# Design review: a nanobody against a bacterial cupin domain-containing protein

The target is a cupin domain-containing protein from Bacteria, possibly one domain of a longer chain. Cupins are compact proteins built around a beta-barrel.

Target sequence: MDVKFFEFDKLPFEKVTDKVYRHYVWGEKIMLVYFKLEKGAIVPEHHHPNEQVTYILKGSVEVTTQGKKYVVKQGEVLILPANVPHRFEALEDCIDLDVFSPPRQDWLDGTDSYLKK

The binder is a nanobody, numbered here sequentially along the chain shown, not by an antibody scheme.

Starting nanobody: EVQLVESGGGLVQPGGSLRLSCAASGRTDSILIMGWYRQAPGKGRELVAGILAVGGRTGYADSVKGRFTISRDNAKNTLYLQMNSLRPEDTAVYYCAFGVGAGSMYKEESYQYWGQGTLVTVSS

Predicted complex (target, then binder):
Amino acid sequence: MDVKFFEFDKLPFEKVTDKVYRHYVWGEKIMLVYFKLEKGAIVPEHHHPNEQVTYILKGSVEVTTQGKKYVVKQGEVLILPANVPHRFEALEDCIDLDVFSPPRQDWLDGTDSYLKK
Amino acid sequence: EVQLVESGGGLVQPGGSLRLSCAASGRTDSILIMGWYRQAPGKGRELVAGILAVGGRTGYADSVKGRFTISRDNAKNTLYLQMNSLRPEDTAVYYCAFGVGAGSMYKEESYQYWGQGTLVTVSS
Repeated sequence: MDVKFFEFDKLPFEKVTDKVYRHYVWGEKIMLVYFKLEKGAIVPEHHHPNEQVTYILKGSVEVTTQGKKYVVKQGEVLILPANVPHRFEALEDCIDLDVFSPPRQDWLDGTDSYLKK
Repeated sequence: EVQLVESGGGLVQPGGSLRLSCAASGRTDSILIMGWYRQAPGKGRELVAGILAVGGRTGYADSVKGRFTISRDNAKNTLYLQMNSLRPEDTAVYYCAFGVGAGSMYKEESYQYWGQGTLVTVSS
């Protein structure tokens, strides 16, 4: 299959909802996502069948999952197994790099309305 | 930068067939979403068909399902639209469009590069 090449930082942002922006690329098995979260941004509690790695490049987010809260700061990683419910709240302006496996099919199909409230 | 040039439009009788081609040049290795849109006189531009570069999943407008087929040739950087059983209401300018990164094939804002269009006229 063909190799894909991206200038990832130059990809256009999609506004998902108030204070939440993203761009992403995907292959057959992995999706790489750049989230820009403004302070106070909320990604409501949800779950998905994709395993998620969240790597905070700048700022900090509070993740509520399984009755616990994690404050994930710059340089830190949180791994969310498939189907584990989670809620994100940006404590400051953040850059959050997420990896999904498999790729988020709901985003590719345009059925991710829970993010676009 | 990506440049798109459509071809294959023309005049055809109802029930006929046409195949549209979209030749892409430039940095095509960054394209993840490809599609065909159309605009009839006095109407807004609407999705006809889309295809994902990875995995090859396709989507179609309800009005063309079963009659139109989107496909691509990676080696030639070319997107195709096979249009069968054409009807007068298919008359429009057809545009190919390519998108980089985030988005859905069903959303016009997912596409950043657009061709100039090719006219398809279906009439007796």

The site combined three surfaces of the target: the N-terminal loop from M1 to F6, the strand from R22 to W26 with G27 and E28 after it, and a helix presenting Q105, L108 and D109. L11, P12 and E14 lay alongside. In the starting design, CDR1 covered the N-terminal loop and W26, CDR2 reached the helix, and CDR3 ran along Y24 towards L11 and P12. Every structure and every outcome below was computed by a prediction model; nothing was measured in an assay.

Each mutant was built on the baseline, meaning the best design up to that point.

## 1. L52->Y

Binder L52, in CDR2, packed on L108 of the target's helix. The mutation exchanged an aliphatic side chain for an aromatic one with a hydroxyl.

The takeaway for L52->Y was that predicted binding held steady, and the baseline was kept. Y52 packed on both W26 and L108 and hydrogen-bonded to the backbone of L108, while A102 lost its packing on Y24. The gain and the loss may have offset each other.

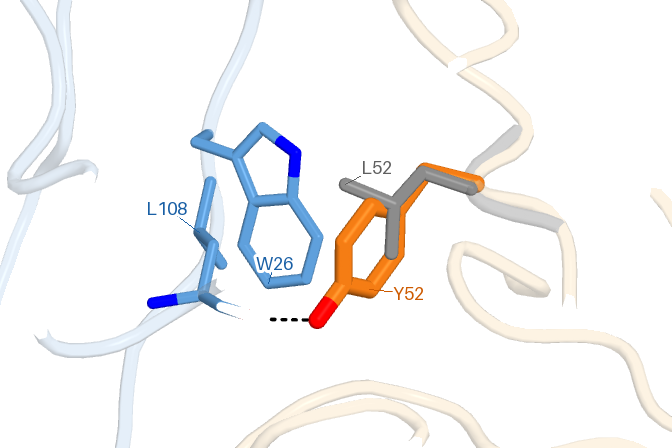
Close-up of L52->Y, with the old side chain in gray, the new one in orange and target residues W26 and L108 in blue. These views use one predicted model apiece and draw its polar contacts as dashes; the discussion ignores those that don't recur across predictions.

## 2. L32->G

L32, in CDR1, packed on target residues F6, V25 and W26. Glycine removed the whole side chain.

The interface with the target after L32->G was predicted to be less stable, and the baseline stayed in place. The model gave no reliable placement for G32, so new contacts could not be read. The likely reason is the loss of a nonpolar side chain from a largely nonpolar pocket.

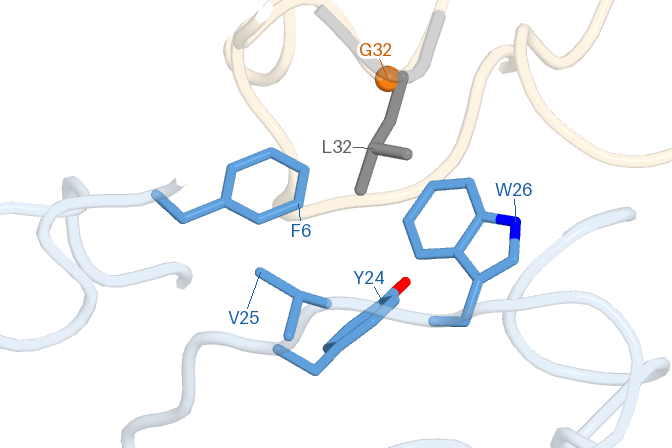
Close-up of L32->G beside target residues F6, Y24, V25 and W26.

## 3. I33->L/G103->T

I33, in CDR1, packed on the target's W26. G103, in CDR3, made a hydrogen bond through its own backbone to Y24. The mutant reshaped the first side chain and added a bulkier, polar one at the second position.

Given I33->L/G103->T, the model expected diminished binding, and the baseline was unchanged. Neither new residue was placed with confidence, so the contacts did not explain the result or show which mutation mattered.

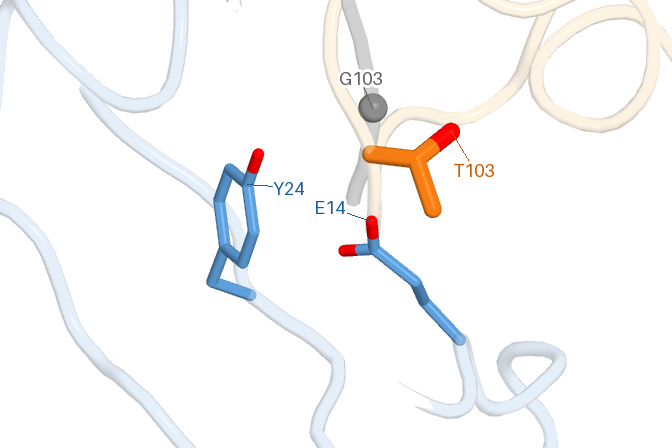
Close-up of G103->T beside target residues E14 and Y24.

## 4. A53->F/R57->G

Both positions sat in CDR2. A53 was only marginally in contact with the target's K4, whereas R57 packed on Q105 and formed a salt bridge with D109. The mutant added an aromatic ring at one and removed the side chain at the other.

When A53->F/R57->G was introduced, the predicted complex was no different in strength, and the baseline was retained. F53 packed on K4, G57 had no lasting contact, and binder R72 no longer sat near K4 with its matching charge. The new packing perhaps compensated for the missing salt bridge.

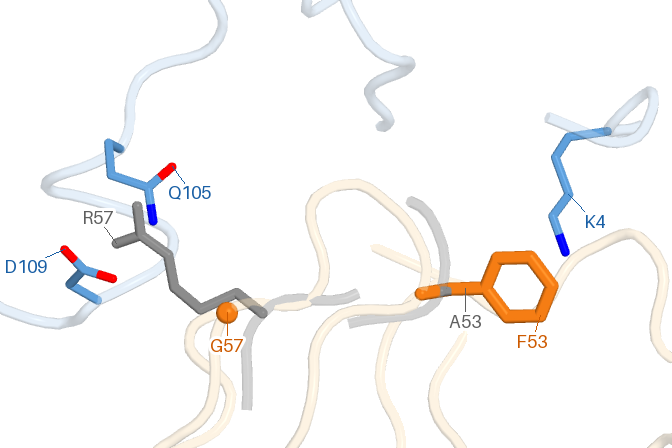
Close-up of A53->F and R57->G beside target residues K4, Q105 and D109.

## 5. L32->G/V100->A

This mutant combined the glycine at L32, which packed on F6, V25 and W26, with a trimmed side chain at V100 in CDR3, which packed on the target's L11 and P12.

The takeaway for L32->G/V100->A was that predicted binding deteriorated, and the baseline was kept. Neither residue had a dependable modelled position. Lost nonpolar surface is a plausible cause, though the pair did not reveal how much V100->A contributed.

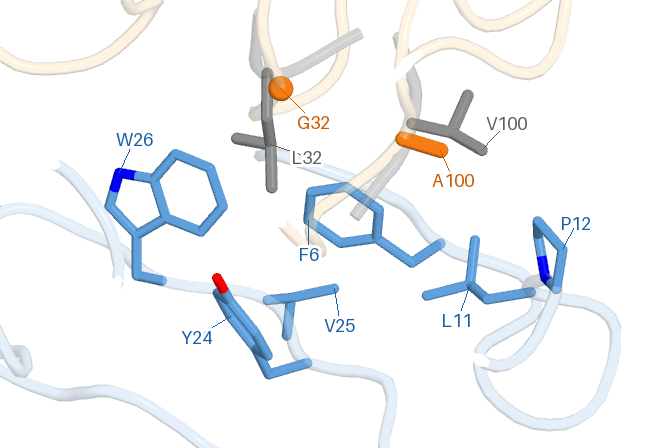
Close-up of L32->G and V100->A beside target residues F6, L11, P12, Y24, V25 and W26.

## 6. L52->F/V100->Y

L52 packed on L108, and V100 packed on L11 and P12. Both received larger aromatic side chains, one in CDR2 and one in CDR3.

The interface with the target after L52->F/V100->Y was predicted to be less stable, and the baseline did not change. The model was unsure where either ring sat, so the result could not be assigned to one mutation or explained by contacts.

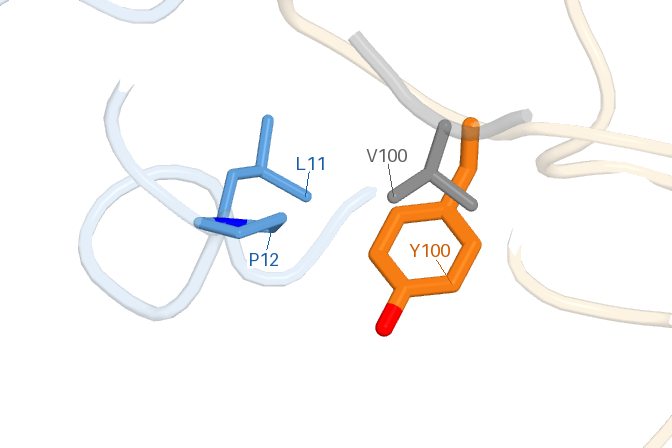
Close-up of V100->Y beside target residues L11 and P12.

## 7. R27->N/L52->V

R27, in CDR1, formed a salt bridge with the target's E7, and L52 packed on L108. Asparagine removed the positive charge; valine shortened the nonpolar side chain.

Given R27->N/L52->V, the model expected weaker binding, and the baseline stood. No trustworthy contacts were available for N27 or V52. Losing charge at one site and reach at the other may both have hurt, but they were not separated.

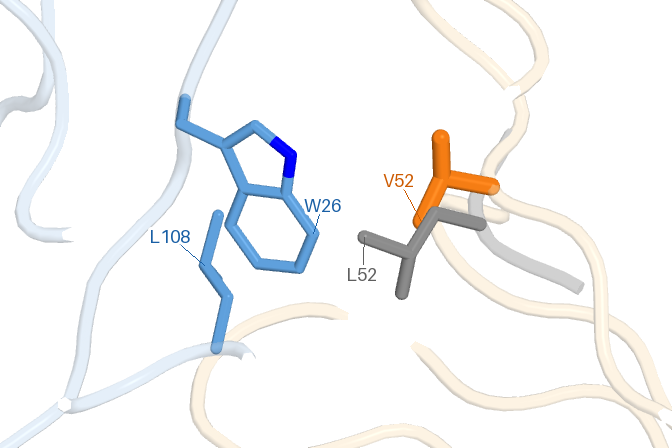
Close-up of L52->V beside target residues W26 and L108.

## 8. R57->M

R57 packed on Q105 and paired with the negative charge of D109. Methionine kept a long side chain but gave up the charge.

When R57->M was introduced, the complex was predicted to be neither tighter nor weaker, and the baseline was retained. M57 packed on L108 and D109, and R27 gained packing on F5. Nonpolar contact with L108 probably made up for the lost salt bridge.

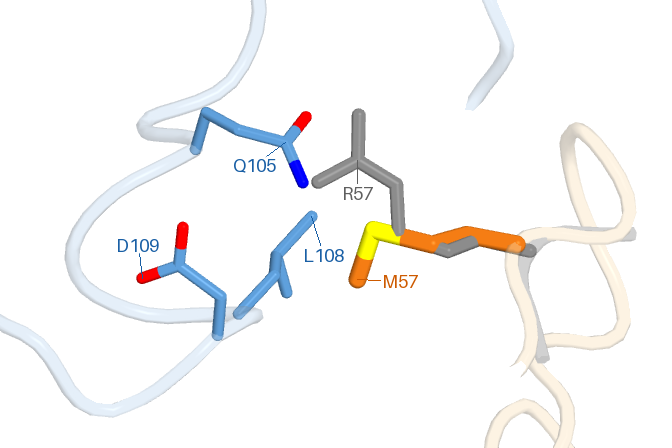
Close-up of R57->M beside target residues Q105, L108 and D109.

## 9. D29->Y/G101->T

D29, in CDR1, shared a backbone-to-backbone hydrogen bond with F5 in the target's N-terminal loop. G101, in CDR3, only grazed Y24 and W26. Both mutations added bulk.

The takeaway for D29->Y/G101->T was that predicted binding worsened, and the baseline was kept. With neither residue confidently placed, it remained unclear whether the F5 hydrogen bond survived or which mutation was responsible.

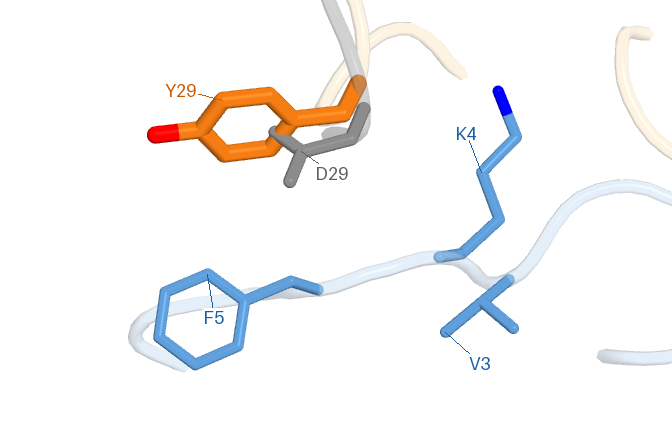
Close-up of D29->Y beside target residues V3, K4 and F5.

## 10. D29->N/S104->R

D29 held the backbone hydrogen bond with F5. S104, in CDR3, lay at the edge of contact with W107, L108, D109 and G110. The mutant neutralized the first residue and gave the second a long, positively charged side chain.

The interface with the target after D29->N/S104->R was predicted to be as stable as before, and the baseline was unchanged. N29 kept the backbone bond. R104 formed salt bridges with E14 and D112 but also sat near the like charges of R22 and K116, so attraction and repulsion may have balanced.

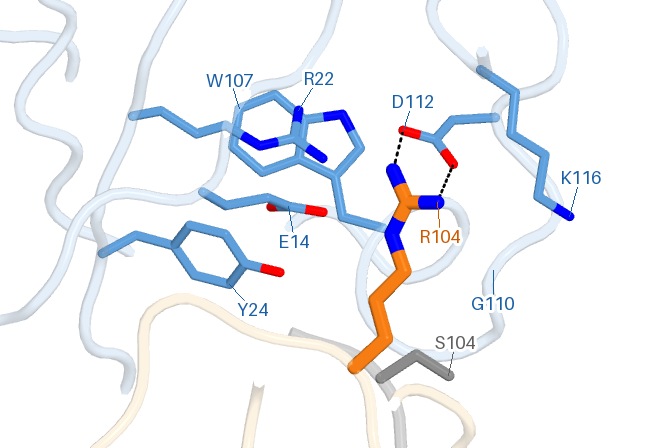
Close-up of S104->R beside target residues E14, R22, Y24, W107, G110, D112 and K116.

## 11. A102->T

A102, in CDR3, packed on H23 and Y24 and shared a backbone-to-backbone hydrogen bond with Y24. Threonine added a small side chain with a hydroxyl.

Given A102->T, the model expected improved binding, and this mutant became the baseline. T102 kept the old contacts and added a side-chain hydrogen bond to the backbone of Y24. R27 gained packing on F5, while V54 lost its packing on W26. The extra hydrogen bond is the likeliest reason for the gain.

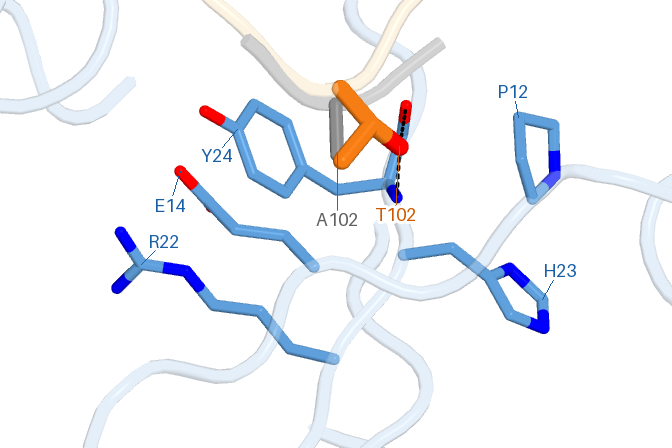
Close-up of A102->T beside target residues P12, E14, R22, H23 and Y24.

## 12. L52->Y/R57->Q

In the new baseline, L52 still packed on L108 and R57 still formed its salt bridge with D109. This mutant placed tyrosine at the first position and uncharged, polar glutamine at the second.

When L52->Y/R57->Q was introduced, the complex was predicted to be tighter, and the mutant was carried forward. Y52 packed on W26 and L108 and hydrogen-bonded to the backbone of L108; Q57 hydrogen-bonded to Q105 and D109. S104 lost a hydrogen bond to the backbone of L108. The new polar contacts probably helped, but the credit could not be divided.

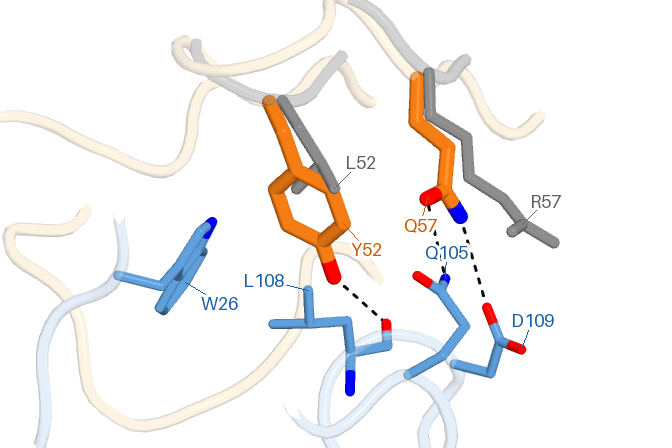
Close-up of L52->Y and R57->Q beside target residues W26, Q105, L108 and D109.

## 13. G103->F/S104->Y

G103 made its backbone hydrogen bond to Y24, and neighboring S104 packed on L108. The mutant put two large aromatic side chains next to each other in CDR3.

The takeaway for G103->F/S104->Y was that predicted binding deteriorated, and the baseline was kept. F103 packed on F13 and E14, and Y104 packed on L108, D109 and G110, with a side-chain hydrogen bond to the backbone of D109. However, G103's bond to Y24 disappeared, T102 stopped packing on Y24, and K107 came near the like charge of K116. Added bulk may have disturbed the fit around Y24.

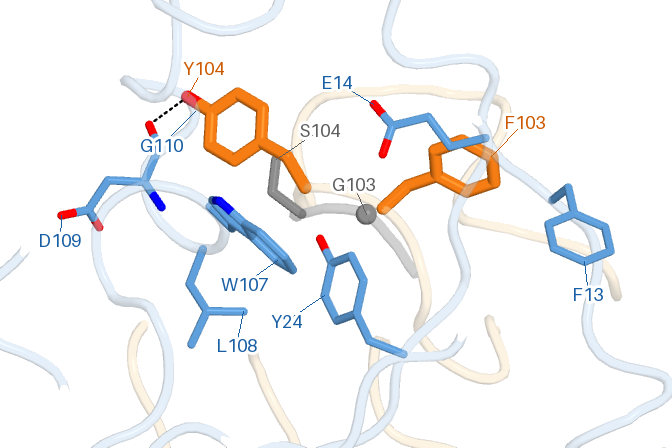
Close-up of G103->F and S104->Y beside target residues F13, E14, Y24, W107, L108, D109 and G110.

## 14. V100->T/S104->G

V100 packed on L11 and P12, and S104 packed on L108. Threonine made the first position more polar; glycine emptied the second.

The interface with the target after V100->T/S104->G was predicted to be more stable, and this mutant became the baseline. The contacts did not readily explain why: T100 kept only L11, G104 scarcely met Y24, T102 lost its backbone-to-backbone bond with Y24, and K107 neared K116. L32 did gain packing on K4.

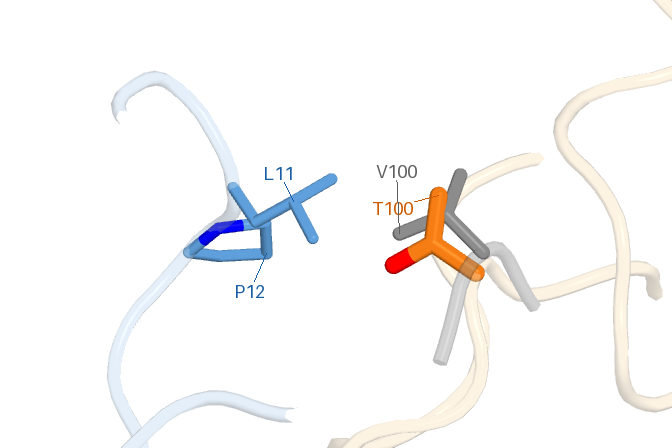
Close-up of V100->T beside target residues L11 and P12.

## 15. R27->K

R27 now packed on the target's F5. Lysine preserved the positive charge with a different end group.

Given R27->K, the model expected unaltered binding, and the baseline stayed. K27 made no lasting contact, which suggests that the packing on F5 contributed little.

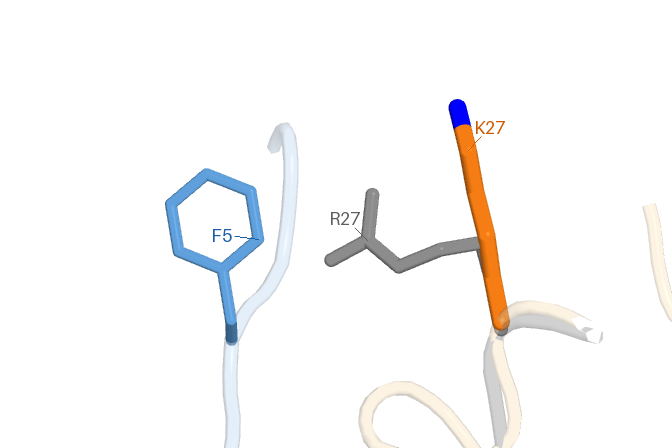
Close-up of R27->K beside target residue F5.

## 16. I33->V/T100->Y

I33 was by now only marginally in contact with W26, and T100 packed on L11. The mutant trimmed the first side chain and placed a large aromatic one at the second position.

When I33->V/T100->Y was introduced, the complex was predicted to be tighter, and the mutant was carried forward. V33 had no steady contact, Y100 packed on L11 and P12, and T102 lost packing on E14. Broader aromatic contact with L11 and P12 is a plausible reason, although I33->V was not tested alone.

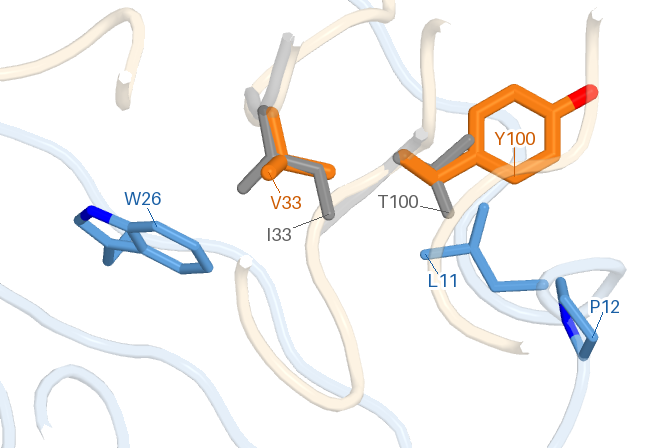
Close-up of I33->V and T100->Y beside target residues L11, P12 and W26.

## 17. D29->S/Y52->F

D29 held its backbone bond with F5. Y52 packed on W26 and L108 and hydrogen-bonded to the backbone of L108. Serine removed a charge; phenylalanine removed only a hydroxyl.

The takeaway for D29->S/Y52->F was that predicted binding deteriorated, and the baseline was kept. S29 preserved the bond with F5, and F52 preserved the packing but not the hydrogen bond. That loss is a likely contributor, though D29->S could not be excluded.

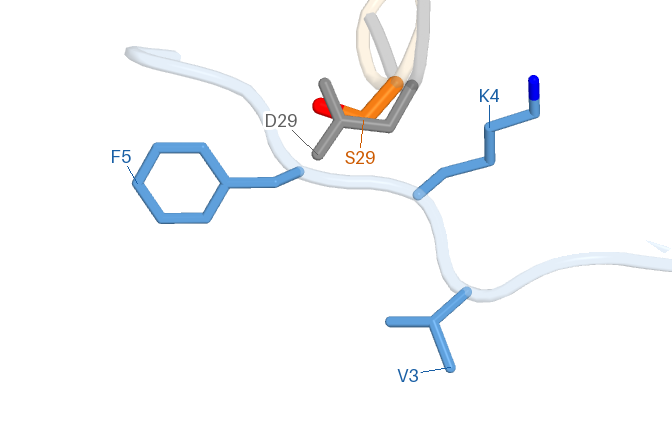
Close-up of D29->S beside target residues V3, K4 and F5.

## 18. V54->I/Q57->R

V54, in CDR2, packed on M1, W26, G27 and E28, while Q57 hydrogen-bonded to Q105 and D109. The mutant enlarged the first side chain and restored arginine at the second.

The interface with the target after V54->I/Q57->R was predicted to be less stable, and the baseline remained. I54 lost M1; R57 packed on Q105 and regained the salt bridge with D109, but Q57's hydrogen bonds were gone. The salt bridge evidently did not compensate for the combined changes.

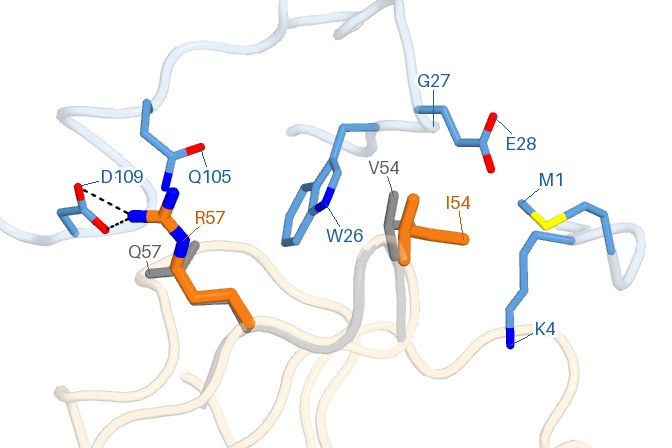
Close-up of V54->I and Q57->R beside target residues M1, K4, W26, G27, E28, Q105 and D109.

## The final design

The best design was the I33->V/T100->Y mutant, predicted to bind far better than the start. It differed from the start by I33->V, L52->Y, R57->Q, V100->Y, A102->T and S104->G.

Final nanobody: EVQLVESGGGLVQPGGSLRLSCAASGRTDSILVMGWYRQAPGKGRELVAGIYAVGGQTGYADSVKGRFTISRDNAKNTLYLQMNSLRPEDTAVYYCAFGYGTGGMYKEESYQYWGQGTLVTVSS

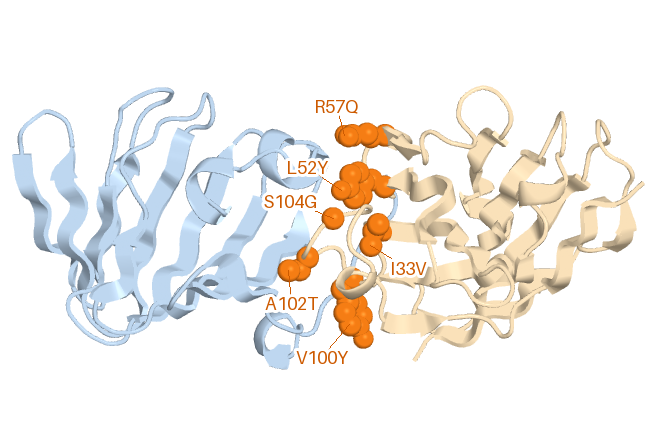
The whole final complex, with the target in pale blue, the binder in pale orange and the side chains that differ from the start as orange spheres.

## What this target wants from a binder

The predictions favored a nonpolar side chain at position 32, against F6, V25 and W26; glycine there was the clearest change to avoid. At 102, they favored a small side chain with a hydroxyl that could bond to the backbone of Y24.

At 52, tyrosine suited W26 and L108, but it was neutral alone and gained only alongside R57->Q. At 57, glutamine could engage both Q105 and D109; arginine's charge was not essential, since methionine did equally well in the starting design. At 100, tyrosine covered L11 and P12 in the final design, yet it had failed earlier beside L52->F, so its value may depend on its surroundings.

Glycine at 103 is the cautious choice, because both mutants that replaced it fared worse, though never alone. Glycine at 104 was compatible with a gain, while tyrosine appeared only in a losing pair. At 29, the backbone bond to F5 is worth keeping, but was not sufficient by itself. Position 27 tolerated lysine. Overall, the predictions favored close nonpolar packing joined to well-placed polar groups, and gave little support to extra bulk near Y24 or extra charge for its own sake.